The binder covers a patch of strands and surrounding loops on a bacterial VOC domain-containing protein, where aromatic side chains, leucines and prolines lie among polar and charged groups. It is a minibinder of 63 residues that meets this surface with two helices.

Target sequence: MTTIPAVLGLHHFAWRCRNAEETRHFYEDILGLPLTHVIRLDRVPSTGEHCPYVHLFFELADGSNIAFFDLGDNTAALPSPNTPPWVNHIAFRLATLGELDSMKQRLVQHDIQVLGITNHEFVRSIYFFDPNGLRLEFTVVVANAETLEGYKMRARGTLDAWTADQKKAAPETRPV

Starting binder sequence: SKEEKIELKKKQARGYIAYLEEVKEDYRKMYENGDISLEEFEELVGFTDALIKIMLRFLRALN

Co-folded model of the target and the binder:
Amino acid sequence: MTTIPAVLGLHHFAWRCRNAEETRHFYEDILGLPLTHVIRLDRVPSTGEHCPYVHLFFELADGSNIAFFDLGDNTAALPSPNTPPWVNHIAFRLATLGELDSMKQRLVQHDIQVLGITNHEFVRSIYFFDPNGLRLEFTVVVANAETLEGYKMRARGTLDAWTADQKKAAPETRPV
Amino acid sequence: SKEEKIELKKKQARGYIAYLEEVKEDYRKMYENGDISLEEFEELVGFTDALIKIMLRFLRALN
């Protein structure tokens, strides 16, 4: 009997910020995610390269973190040039629609442009950018357990149909 | 060189801003075609403009 070890959860997501205190203010003061750990080093441990940096960790309620490196060069991660701006993002979960509305109001009060509330078939969401241009989402699951189970039952079939359709569409004109 | 890396970052940021301006033009066409309401159009443009402002701050910080 073969068992794949259980992956217990997301420990952290790490990204690049242009300014650590600007990022701390946004995540800790505005979003309410406490700063729980800072690593500060002058050299990259894996390479020995001289690059003074800080690595910040902001904790979510489930103990996972969103984390950032400030490399001291006033530069954030650039958006991917080959990807539309609505694709790459990070979604954080909220428990209730009331909490979603409260968070939207808080973001607006801090002059953050918010897209939403959007309606998807299983969630309600708002979208916004952090000061580095990282696209963020707060989402609330509104589908009941039976609906969610139905998605699980159909997931492989939906993907298989997509895969089959991609093989039929002019494969000579698409990157592998 | 450090100067070449900075110029590459500027070029990439300017290219992305130009792409975002094209996205706003696509929203205008959708509104003109009746695919979205005025309110939806204004929200999408405003959200796109928020990202453009962040990218412009990025460019200014590189000078």
């Amino acid at each position: 009997m073969t068992t794949i070890p259980a992956v217990l959860g997301l420990h952290h997501f790490a990204w690049r910020c242009r300014n650590a205190e600007e990022t701390r203010h946004f995540y800790e003061d505005i979003l309410g995610l406490p700063l729980t750990h800072v690593i500060r080093l002058d050299r990259v441990p894996s390479t020995g390269e001289h690059c003074p940096y800080v690595h910040l960790f902001f904790e979510l309620a489930d103990g996972s973190n969103i984390a950032f490196f400030d490399l001291g060069d006033n530069t954030a991660a650039l958006p991917s040039p080959n990807t539309p701006p609505w694709v790459n993002h990070i979604a954080f979960r909220l428990a209730t629609l009331g909490e979603l509305d409260s968070m939207k109001q808080r973001l607006v009060q801090h002059d953050i442009q918010v897209l939403g509330i959007t309606n998807h078939e299983f969630v309600r969401s708002i979208y916004f950018f952090d000061p580095n241009g990282l696209r963020l989402e707060f989402t609330v699951v509104v589908a009941n357990a039976e609906t969610l189970e139905g998605y699980k039952m159909r997931a492989r079939g939906t993907l298989d149909a997509w895969t089959a359709d991609q093989k039929k569409a002019a494969p000579e004109t698409r990157p592998v | 060189s450090k100067e070449e890396k900075i110029e590459l970052k500027k070029k990439q940021a300017r290219g992305y801003i130009a792409y975002l301006e094209e996205v706003k033009e696509d929203y205008r066409k959708m509104y003109e075609n009746g695919d979205i309401s005025l309110e939806e159009f204004e929200e999408l443009v405003g959200f796109t403009d928020a990202l453009i402002k962040i990218m412009l701050r990025f460019l200014r910080a590189l000078n």

All structures here are computed, and every effect comes from a model's rating of the predicted interface, so nothing is measured. Each step makes one binder mutation in the parent sequence, the best design so far, and only an improvement is carried forward.

Does the Lys9Leu variant gain or lose affinity for the target?

Prediction: Neither; affinity is about the same. On helix 1, Lys9 forms a salt bridge with target Asp73 and rests against Thr75, but also sits near the positive Arg16. Leucine only grazes target Leu78. Losing an attraction and a repulsion together may even out.

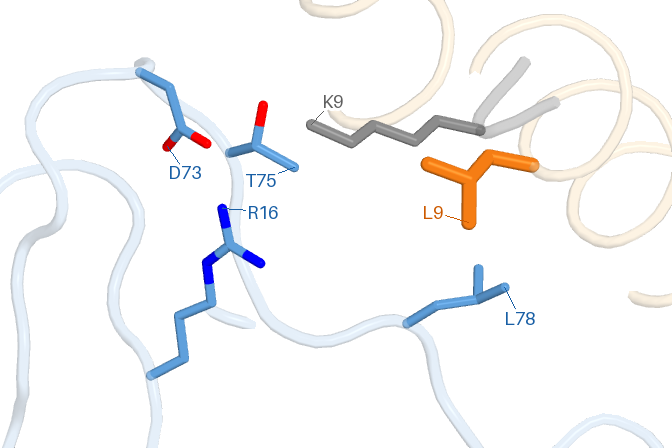
Lys9Leu, with the old side chain in gray, the new one in orange, and target Arg16, Asp73, Thr75 and Leu78 in blue. The close-ups each come from a single predicted structure, whose polar contacts are dashed; a bond that most other predictions lack is treated as absent in the text.

How does binding shift, if at all, with Tyr16Arg?

Prediction: It doesn't shift appreciably. Both side chains reach from helix 1 to target Pro79, so the hydrocarbon stretch of arginine may stand in for the ring.

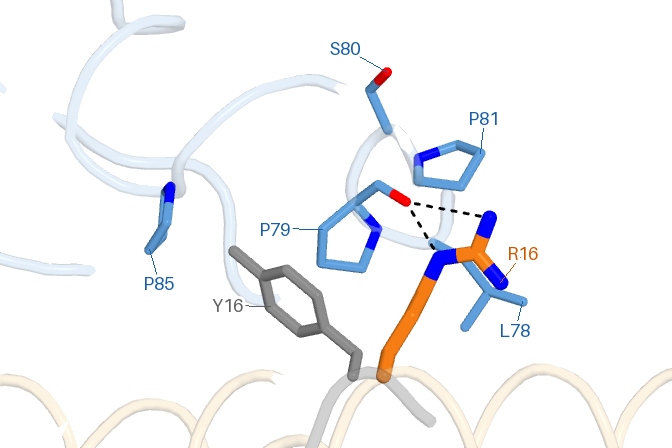
Tyr16Arg beside target Leu78, Pro79, Ser80, Pro81 and Pro85.

Which direction does binding move with Lys11Glu?

Prediction: Nowhere; it stays roughly flat. Neither residue keeps a steady contact with the target from this helix 1 position, which probably explains why reversing the charge is tolerated.

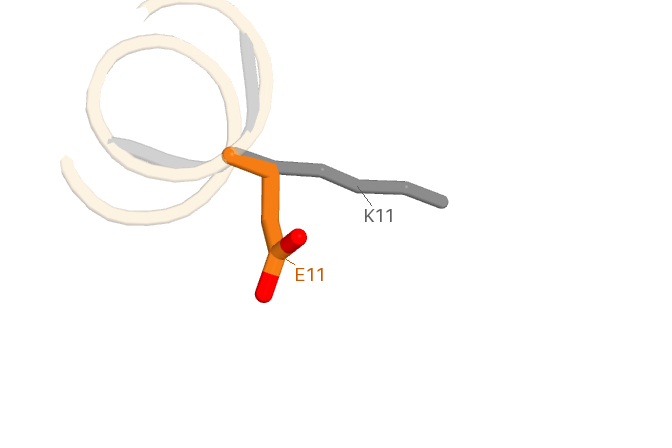
Lys11Glu, with no target residue near enough to draw.

Does Phe47Gln raise or lower affinity?

Prediction: Neither; affinity holds about level. On helix 2, Phe47 lies against target Leu115, Tyr127, Phe128, Phe129 and Arg135. Glutamine keeps Leu115 and Phe129 and adds a hydrogen bond to the backbone of target Gln113. That bond may offset the reduced packing, although binder Glu43, Ala50 and Ile54 also give up contacts.

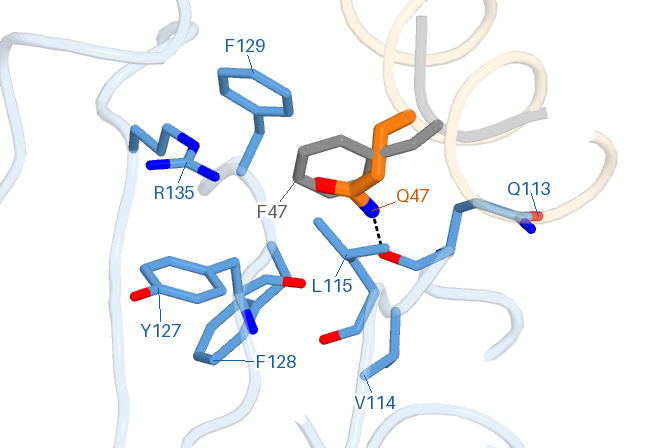
Phe47Gln among target Gln113, Leu115, Tyr127, Phe128, Phe129 and Arg135.

Is there any shift in binding with Phe47Tyr?

Prediction: There is essentially none. Tyrosine preserves most of the ring's packing and makes a hydrogen bond to target Arg135. Meanwhile, binder Glu43 loses its bond to target Gly116 and binder Ile54 leaves target Phe129, so gains and losses may cancel.

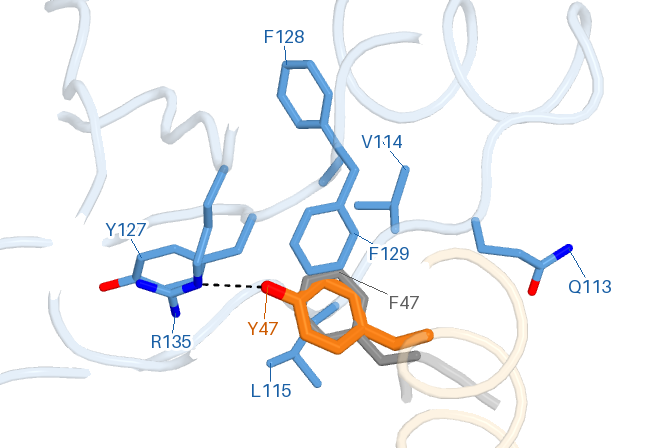
Phe47Tyr with target Leu115, Tyr127, Phe128, Phe129 and Arg135.

Which way does binding move with Ala50Leu?

Prediction: Downward. Ala50 on helix 2 sits against target Gln113. The leucine variant cannot be placed on the target with confidence, so its contacts are unknown, but the larger side chain may not fit where a methyl group does.

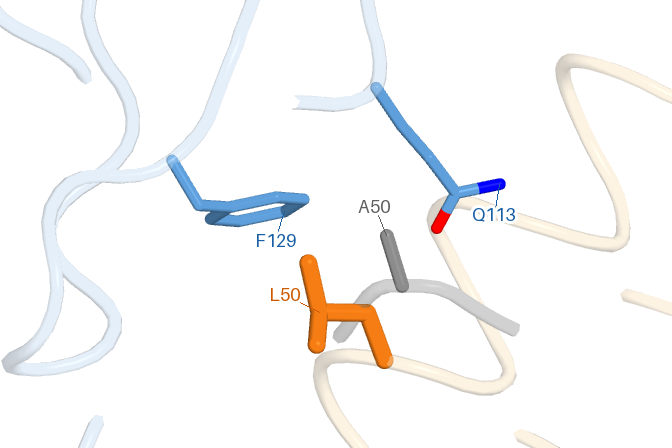
Ala50Leu near target Gln113 and Phe129.

Does the Ala50Gly variant gain or lose affinity?

Prediction: It loses affinity. Again no reliable bound arrangement emerges. Glycine removes the methyl group that meets target Gln113 and tends to destabilize helices. With both a larger and a smaller residue faring worse, alanine seems well matched to this spot.

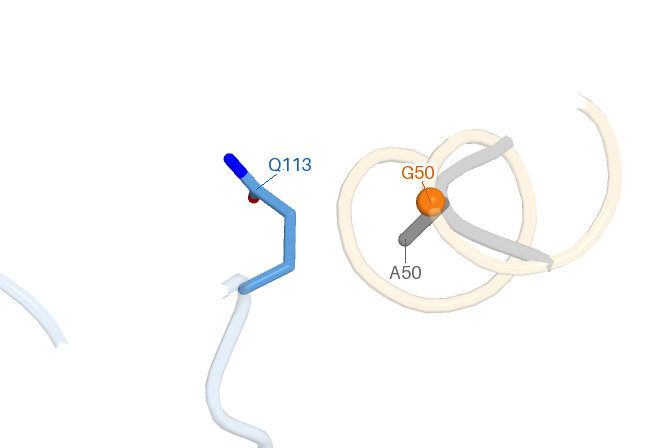
Ala50Gly next to target Gln113.

How does binding shift, if at all, with Glu43Asp?

Prediction: It stays about where it is. Glu43 on helix 2 leans on target Leu115 and hydrogen bonds to the Gly116 backbone, while the shorter aspartate just brushes Leu115. Binder Phe58 also moves from target Thr75 and Leu78 to Arg18, Ala76 and Asn132. The bond to Gly116 appears dispensable.

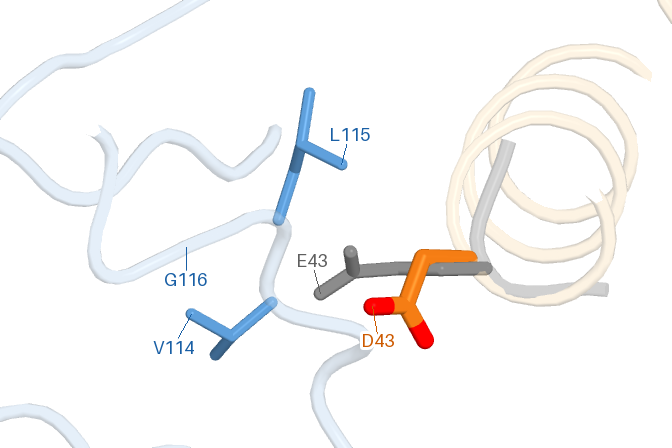
Glu43Asp beside target Val114, Leu115 and Gly116.

In which direction does Tyr16Glu take binding?

Prediction: Neither up nor down. Glutamate retains the tyrosine's contact with target Pro79, and binder Arg57 gains one with target Arg18. Since aromatic, positive and negative residues perform alike, charge seems to matter little here.

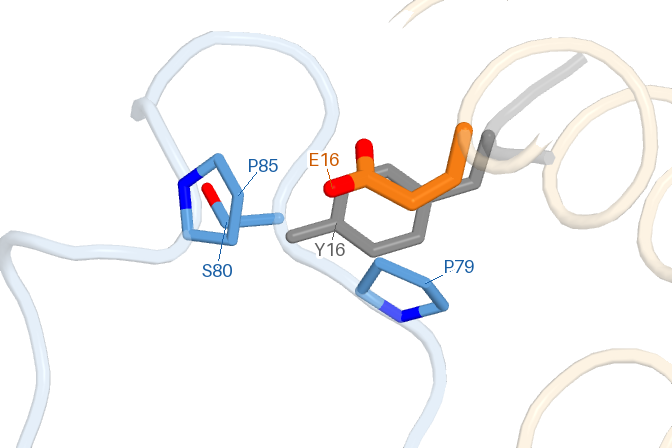
Tyr16Glu with target Pro79, Ser80 and Pro85.

Is affinity gained or lost with Leu51Val?

Prediction: It is lost. Leu51 on helix 2 makes a hydrophobic contact with target Phe129, and the valine variant yields no trustworthy model of the complex. Valine may be too short to reach the ring, and its branching next to the backbone is less favorable in a helix.

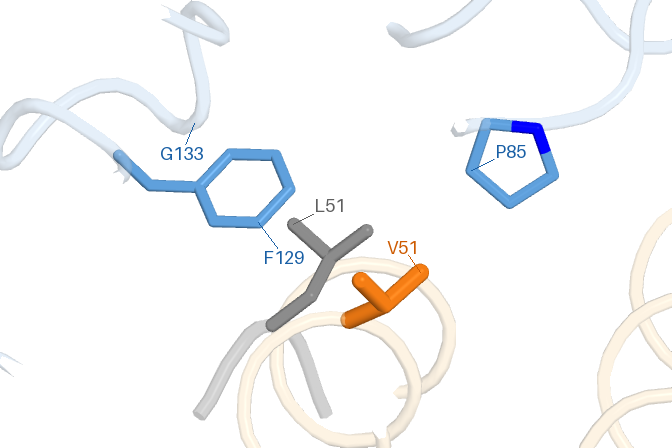
Leu51Val near target Pro85, Phe129 and Gly133.

Does binding shift with Gly46Ala?

Prediction: It shifts upward by a large margin. Gly46 on helix 2 scarcely reaches target Gln113, whereas alanine settles against it. Binder Phe47 loses its contact with target Arg135. The added packing looks modest for so large an effect, so alanine may also help by steadying the helix. Ala46 joins the parent sequence.

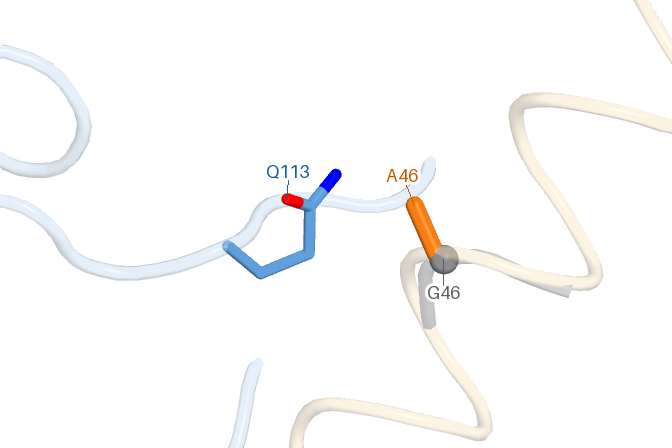
Gly46Ala next to target Gln113.

Which direction does binding move with Phe58His?

Prediction: Upward. Near the end of helix 2, Phe58 rests on target Thr75 and Leu78. Histidine instead lies against target Arg18 and Asn132 and forms a hydrogen bond to the Pro131 backbone. A ring with polar nitrogens plausibly suits these loops better than a hydrocarbon one. His58 is carried forward alongside Ala46.

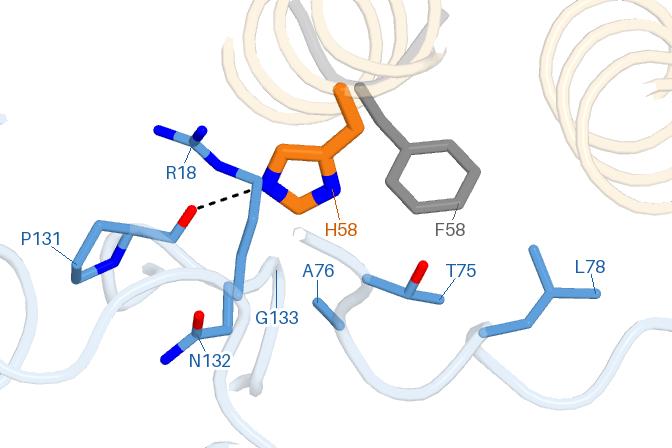
Phe58His among target Arg18, Thr75, Leu78, Pro131 and Asn132.

Does the Leu51Tyr variant gain or lose affinity?

Prediction: Neither; affinity is essentially unchanged. In the current parent sequence, Leu51 touches target Phe129 and Gly133. Tyrosine keeps both and adds Pro85. Helix 1 contacts also rearrange: binder Tyr16 gains a hydrogen bond to the target Thr83 backbone, while Lys9 trades target Asp73 and Thr75 for Leu78. Taken with the valine result, this suggests that position 51 needs reach and can accept extra bulk. Leucine stays.

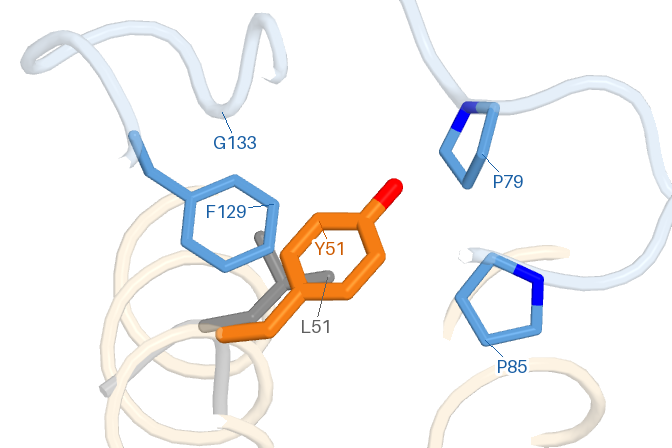
Leu51Tyr with target Pro79, Pro85, Phe129 and Gly133.

How does binding shift, if at all, with Ala13Ile?

Prediction: It shifts upward. From helix 1, alanine and isoleucine both only skim target Leu78. Elsewhere, binder Ala61 comes to rest on target Arg18, and binder Gln12 lets go of Leu78. These contacts do not clearly explain the gain. Ile13 enters the parent sequence with Ala46 and His58.

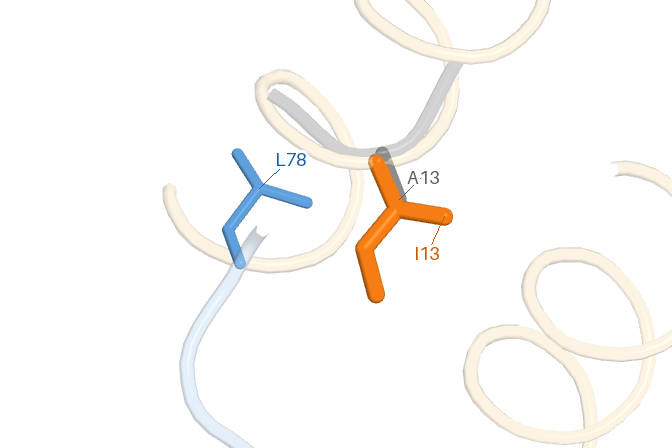
Ala13Ile beside target Leu78.

Which way does binding go with Phe47Trp?

Prediction: Downward. Tryptophan holds on to target Leu115 and Phe129 but exchanges Tyr127 and Phe128 for Trp86 and Arg135. Glutamine also lacks the Tyr127 and Phe128 contacts and is tolerated in the earlier parent sequence, so their loss alone is an unlikely cause. The bulky double ring may instead sit awkwardly against the strands.

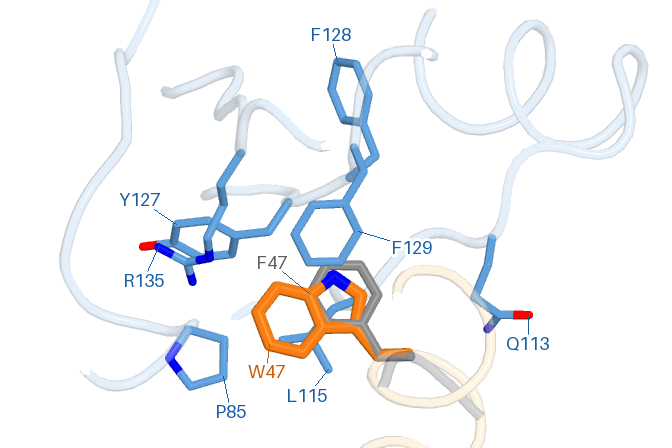
Phe47Trp among target Leu115, Tyr127, Phe128, Phe129 and Arg135.

Does His58Ile raise or lower affinity?

Prediction: It lowers affinity. Isoleucine still meets target Arg18 and Asn132, but its side chain cannot hydrogen bond to the Pro131 backbone. Binder Lys9, Tyr16 and Ala61 lose contacts too. Histidine outperforms both nonpolar residues tried here, which points to its hydrogen bond as a likely advantage.

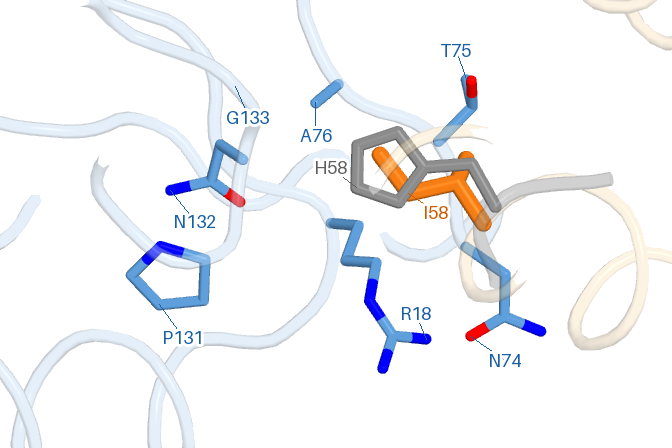
His58Ile near target Arg18, Pro131 and Asn132.

Is there any shift in binding with Glu22Gln?

Prediction: There is none to speak of. The binder's Glu22, on helix 1, has no lasting contact with the target, and neither does glutamine. Its charge probably contributes little to the interface.

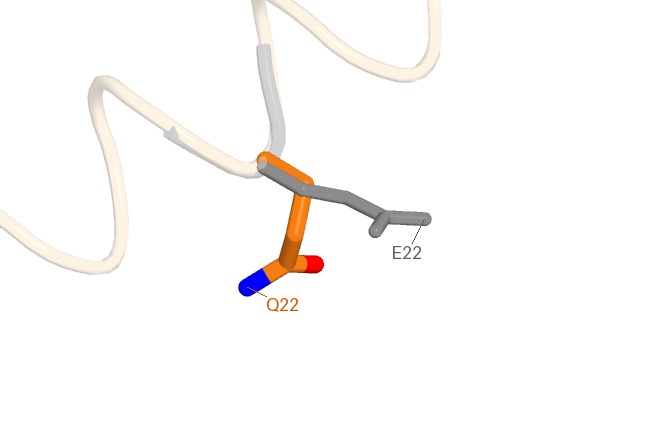
Glu22Gln on the binder, with no target residue close enough to show.

Which direction does binding move with Ile54Ala?

Prediction: Downward. Ile54 on helix 2 fits against target Phe129 and Gly133, while alanine makes only glancing contact with Arg18, Pro131 and Gly133. One turn away, binder His58 loses both its packing against target Arg18 and its bond to Pro131. Isoleucine thus seems to supply hydrophobic contact and help position the histidine.

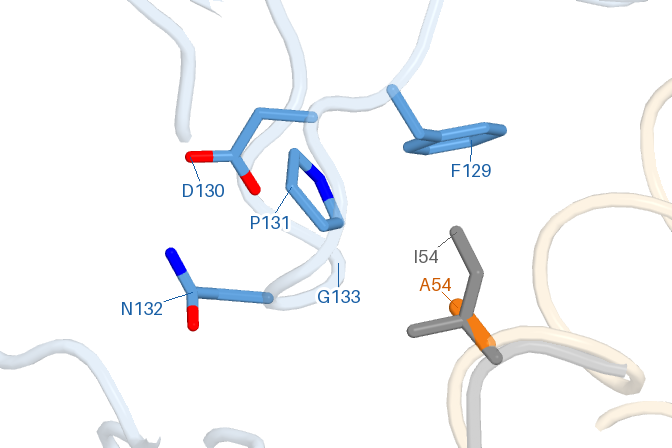
Ile54Ala with target Phe129, Pro131, Asn132 and Gly133.

The best design overall combines Gly46Ala, Phe58His and Ala13Ile. It is predicted to bind far better than the starting binder, and its interface is modelled with confidence.

Final binder sequence: SKEEKIELKKKQIRGYIAYLEEVKEDYRKMYENGDISLEEFEELVAFTDALIKIMLRHLRALN

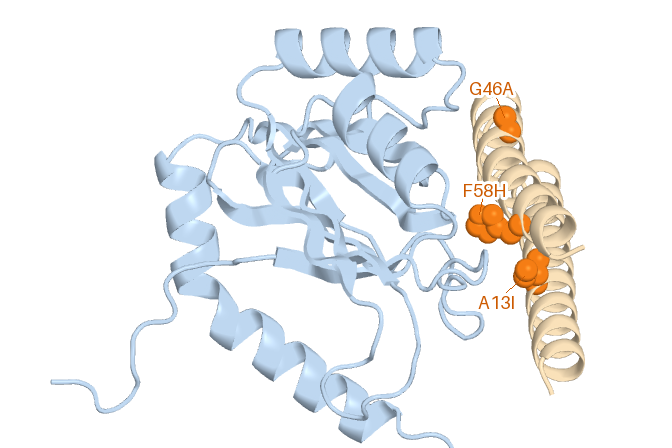
The final complex, with the target in pale blue, the binder in pale orange, and the side chains from Ala13Ile, Gly46Ala and Phe58His as orange spheres.

What does this target want from a binder?

The predictions favor an interface carried mainly by helix 2. They prefer alanine at binder positions 46 and 50, facing target Gln113, and substantial hydrophobic side chains over target Phe129 and Gly133: leucine or tyrosine at 51 and isoleucine at 54. Phenylalanine suits position 47, with tyrosine and glutamine tolerated in the starting binder. At 58 they favor histidine, which can bond to the backbone of target Pro131.

On helix 1, isoleucine is preferred to alanine at 13 for reasons that remain unclear, while the mutations tried at 9, 11, 16 and 22 make little difference. The choices to avoid, according to the predictions, all lie on helix 2: glycine at 46 or 50, leucine at 50, tryptophan at 47, valine at 51, alanine at 54, and phenylalanine or isoleucine in place of His58.